# Nanobody design against a Bacillota nucleotidyltransferase

Target, a nucleotidyltransferase from Bacillota: MDNREISERINRFVESVIPEYNPEKIVLYGSYAKGTNNENSDIDIAIIVDEVKGSFLEKEARLYKIRRNIDSNIEPILIEKNSDRSGFLNHILSYGQILFSR

Starting nanobody (numbered sequentially, like the target): QVQLVESGGGLVQAGGSLRLSCAASGFSSSRKRRYWYRQAPGKEREWVAAINRRGSWAEYADSVKGRFTISRDNAKNTVYLQMNSLKPEDTAVYYCYVRFLGKYWGQGTQVTVSA

All structures and binding effects described here come from computation, not measurement.

## 1. K32R and L101G

If K32R and L101G are applied to the binder, predicted binding stays about flat. In CDR1, R32 rests against target Y64, which lysine only grazed, but sits near the like-charged target R67. In CDR3, G101 gives up most of leucine's contact with target L57. Gains and losses may cancel.

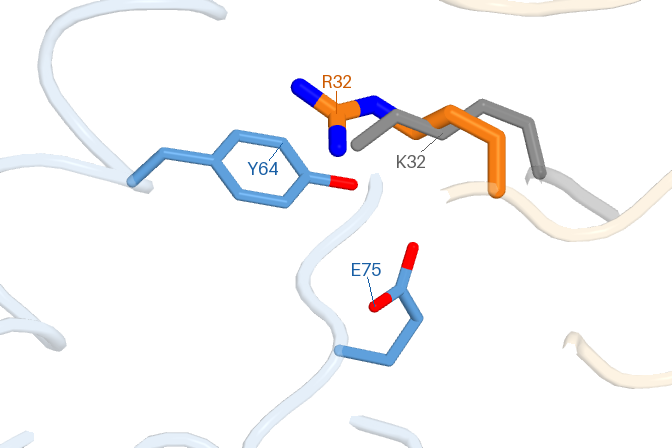
K32R beside target Y64 and E75, with the old side chain gray, the new one orange and target residues blue. Only one of the repeated predictions is pictured each time, with dashes for its possible hydrogen bonds; the discussion ignores those that don't recur across predictions.

## 2. R53S

With R53S in place, predicted binding is weaker than for the parent. In CDR2, R53 lies against target D42 and forms a salt bridge with it. The mutant cannot be placed reliably on the target, plausibly because short, neutral serine removes that anchor.

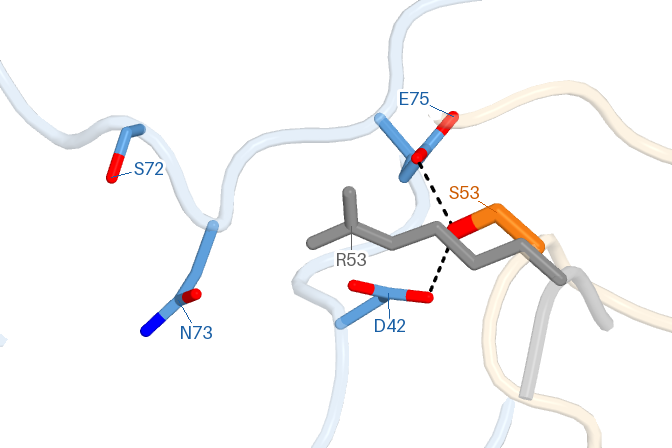
R53S with target D42, S72, N73 and E75.

## 3. G102M

Within the binder, G102M decreases predicted affinity. G102 in CDR3 only brushes target L57, and the mutant's binding mode is uncertain. The loop may need glycine's small size or backbone freedom.

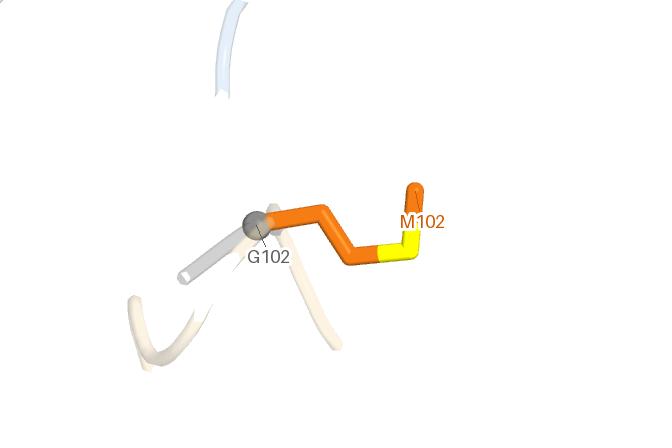
G102M, with the mutant laid onto the parent's pose.

## 4. K32R and W57F

If K32R and W57F are applied, predicted binding goes up. R32 again settles against target Y64, while F57 in CDR2 covers target G30, S31 and K34 as tryptophan did. Arginine's flat guanidinium suits an aromatic neighbor, and the smaller ring may fit well, but neither replacement is tested alone. This mutant becomes the parent.

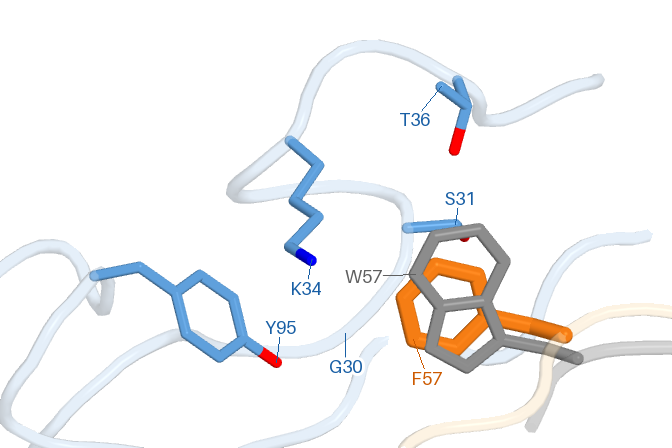
W57F with target G30, S31, K34, T36 and Y95.

## 5. R31I and G102I

With R31I and G102I in place, predicted binding is much weaker. R31 in CDR1 loses its faint contact with target E75, and position 102 its faint contact with target L57. Target F56 now meets binder R99 instead of K103. A branched residue at 102 may distort CDR3, though either replacement could be responsible.

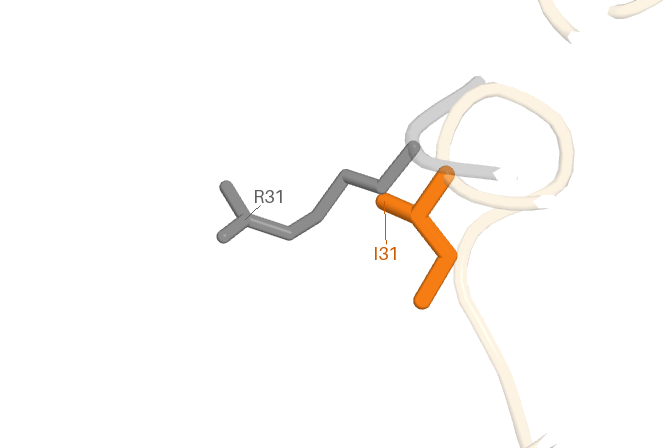
R31I, with no target residue close enough to draw.

## 6. R31K

Within the binder, R31K leaves predicted affinity about unchanged. Lysine keeps the positive charge and, like arginine, only skims target E75, so the two seem interchangeable here.

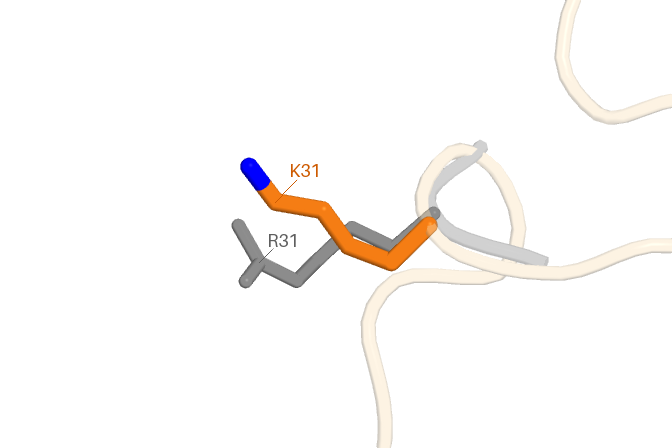
R31K, with no target residue close enough to draw.

## 7. R99Q

If R99Q is applied, predicted binding goes up. In CDR3, R99 forms a salt bridge with target E60 and a hydrogen bond to the target L78 backbone. Q99 keeps that hydrogen bond and trades the salt bridge for close contact with target F56 and E60.

Binder L101 and G102 now make backbone hydrogen bonds to E60, and R32 hydrogen-bonds to target Y64, although R53 loses contact with target E75. The shorter, neutral side chain probably frees E60 to engage the loop backbone. R99Q is carried forward.

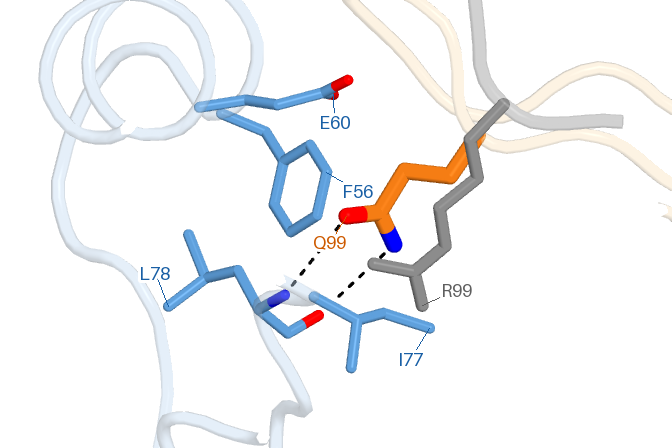
R99Q with target F56, E60, I77 and L78.

## 8. L101A

With L101A in place, predicted binding is weaker than for the parent. Alanine retains the contact with target L57 and the backbone hydrogen bond to target E60, but no longer reaches target A61. Leucine likely covers this nonpolar helix surface more fully.

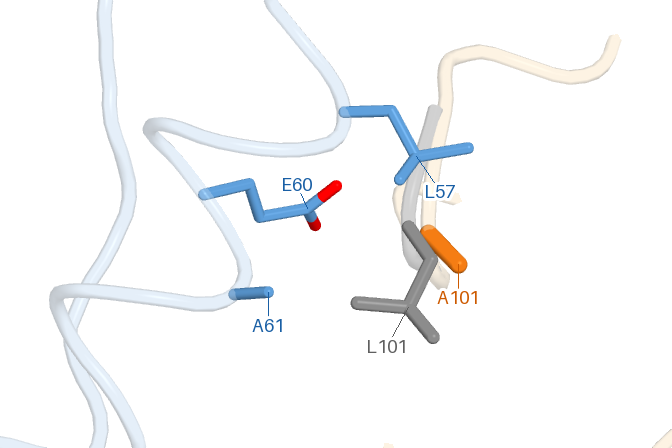
L101A with target L57, E60 and A61.

## 9. L101V

Within the binder, L101V decreases predicted affinity. Valine also holds on to target L57 and E60 while falling short of A61, and a new hydrogen bond from binder Q99 to E60 does not compensate. Reach seems to matter as well as hydrophobicity.

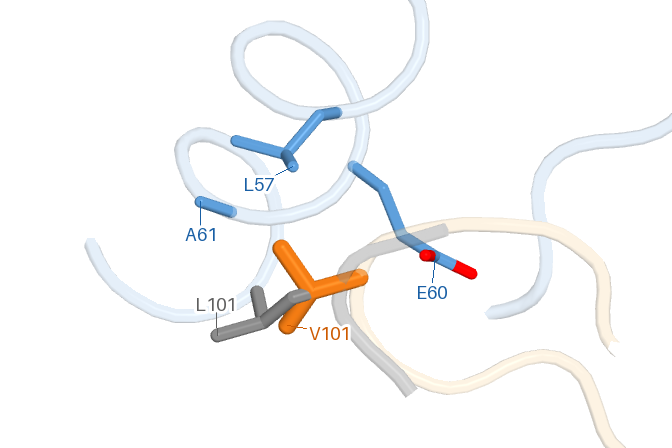
L101V with target L57, E60 and A61.

## 10. Q99E

If Q99E is applied, predicted binding drops sharply. Glutamate still touches target F56 but puts a negative charge beside target E60. It also lacks the amide donor, and the hydrogen bond to the target L78 backbone disappears. With shape nearly unchanged, these two effects probably explain the drop.

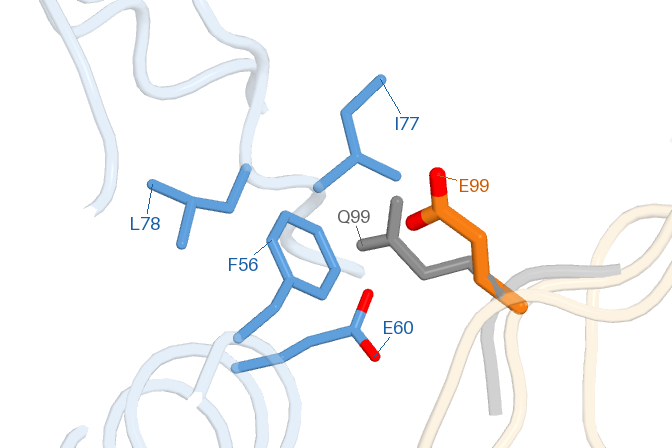
Q99E with target F56, E60, I77 and L78.

## 11. R53N

With R53N in place, predicted binding is weaker. Asparagine replaces arginine's close contact and salt bridge with target D42 with a hydrogen bond. It avoids the like charge of target R67, and binder Q99 gains a hydrogen bond to target E60, yet the charge pair appears to be worth more.

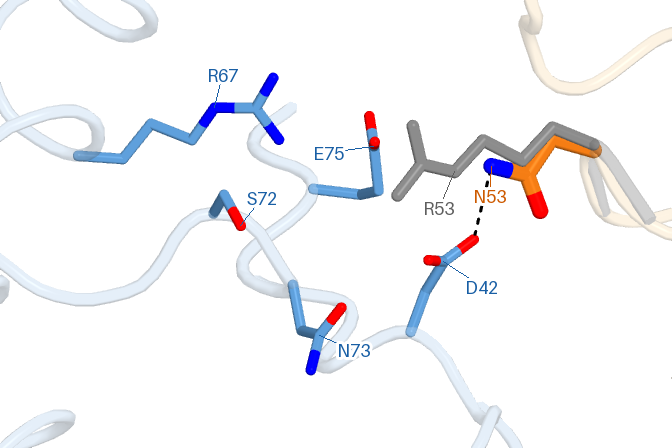
R53N with target D42, R67, S72, N73 and E75.

## 12. R53M

Within the binder, R53M greatly decreases predicted affinity. Methionine leaves target D42 and lies against target E75, while binder R32 loses its hydrogen bond to target Y64. Length without charge seems a poor match for this acidic patch.

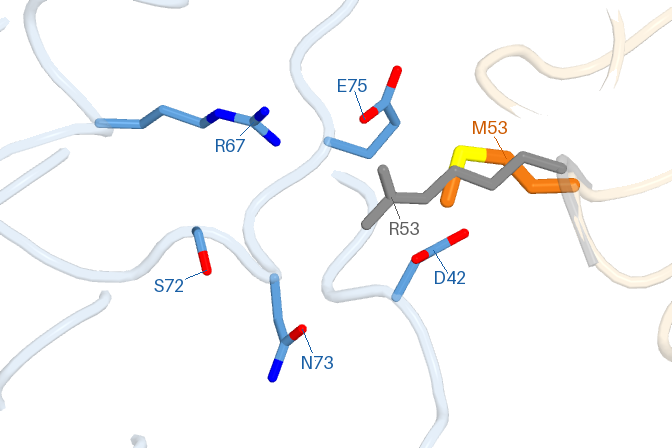
R53M with target D42, R67, S72, N73 and E75.

## 13. F100W

If F100W is applied, predicted binding stays about flat. F100 in CDR3 hardly meets target E60, whereas tryptophan reaches target Y64, and binder Q99 gains a hydrogen bond to E60. The added contacts bring no clear benefit, so the parent is kept.

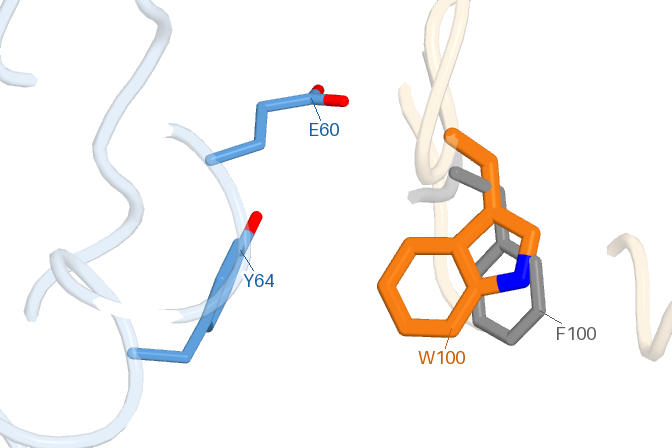
F100W with target E60 and Y64.

## 14. F100A

With F100A in place, predicted binding is stronger than for the parent. Alanine is as marginal to target E60 as phenylalanine was, but neighboring binder L101 now rests against E60. Removing the ring may let the loop settle, although the contacts explain little of the gain. F100A is carried forward.

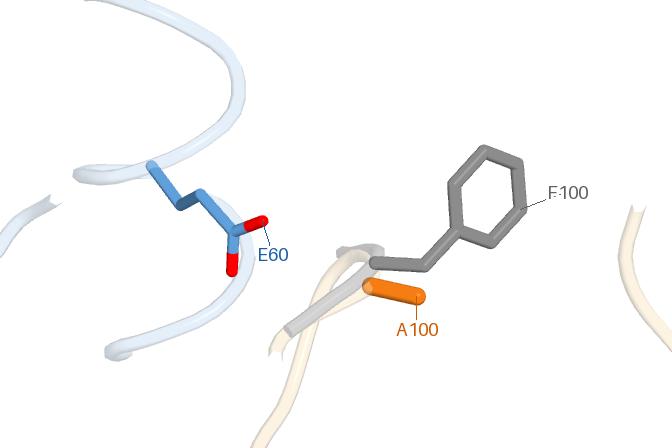
F100A with target E60.

## 15. L101E and G102L

Within the binder, L101E and G102L together greatly decrease predicted affinity. Both positions lose their backbone hydrogen bonds to target E60. E101 leaves target A61 and hydrogen-bonds instead to target S55 and the backbone of F56 and L57, while L102 finds no lasting partner.

The binder shifts, making new contacts with target F88, D84 and D42 but parting R32 from target Y64 and breaking the R53 salt bridge. Charge near E60, bulk at 102 or both could be the cause.

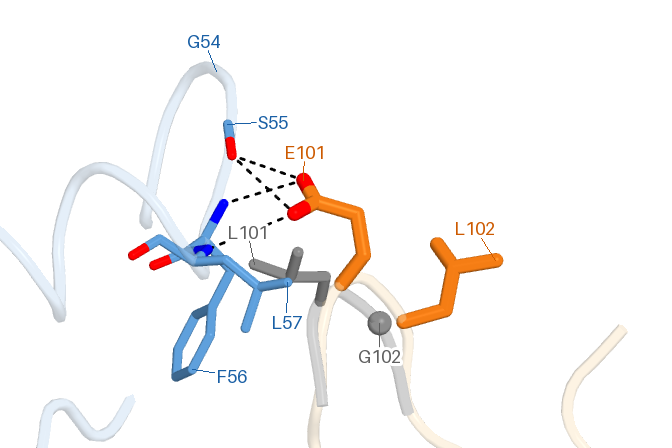
L101E and G102L with target G54, S55, F56 and L57, the parent laid onto the new pose.

## 16. S56T

If S56T is applied, predicted binding stays about flat. Neither residue at this CDR2 position keeps contact with the target. A hydrogen bond appears between binder Y37 and target S86, without evident benefit.

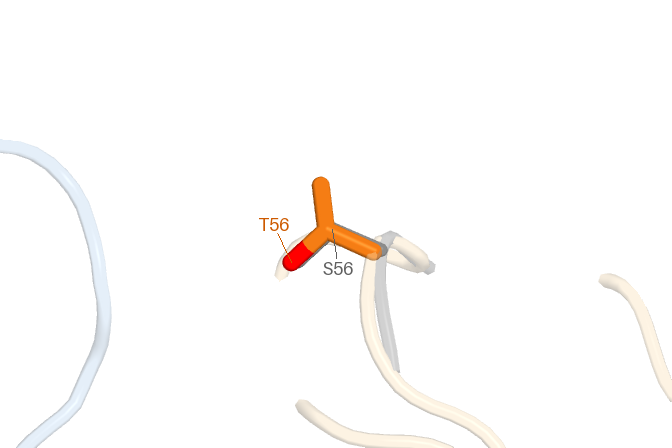
S56T, with no target residue close enough to draw.

## 17. Y97F

With Y97F in place, predicted binding is weaker than for the parent. Neither residue at this CDR3 position consistently touches the target, so the contacts do not explain the loss. The hydroxyl may support the binder's own structure.

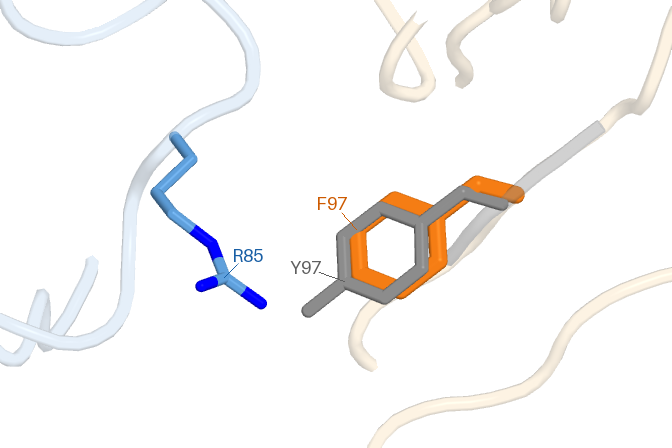
Y97F with target R85.

## The best design

The best design is mutant 14, carrying K32R, W57F, R99Q and F100A. It is predicted to bind far better than the starting nanobody, and its interface is modelled with confidence.

Final sequence: QVQLVESGGGLVQAGGSLRLSCAASGFSSSRRRRYWYRQAPGKEREWVAAINRRGSFAEYADSVKGRFTISRDNAKNTVYLQMNSLKPEDTAVYYCYVQALGKYWGQGTQVTVSA

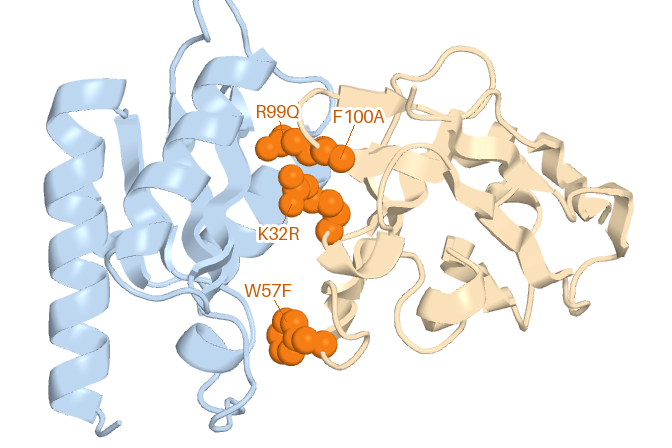
The final complex, with the target pale blue, the binder pale orange and side chains that differ from the start as orange spheres.

## What this target wants

At the target helix bearing F56, L57, E60 and A61, the predictions favor a CDR3 that offers its backbone to E60. This goes with a neutral amide at binder 99 that also hydrogen-bonds to the target L78 backbone, alanine at 100, leucine at 101 and glycine at 102. Binder K103 lies against target F56 and pairs with E80.

At the target's acidic D42 and D44, the predictions favor positive charge. Binder R53 and R54 pair with D42, and R33 pairs with D44 while also engaging target Y29. Of these, only R53 is tested, and serine, asparagine and methionine all do worse.

The remaining modelled contacts are largely aromatic. Binder R32 meets target Y64 and F57 covers target G30, S31 and K34, a pair favored together. The untested binder Y35 and W47 rest on the surface around target F88, and E59 hydrogen-bonds to target H91 and Y95.

The predictions argue against a negative charge at binder 99, shortening L101 in the final loop, bulk at 102, and removing either the charge of R53 or the hydroxyl of Y97. Conservative replacements at 31 and 56 appear neutral.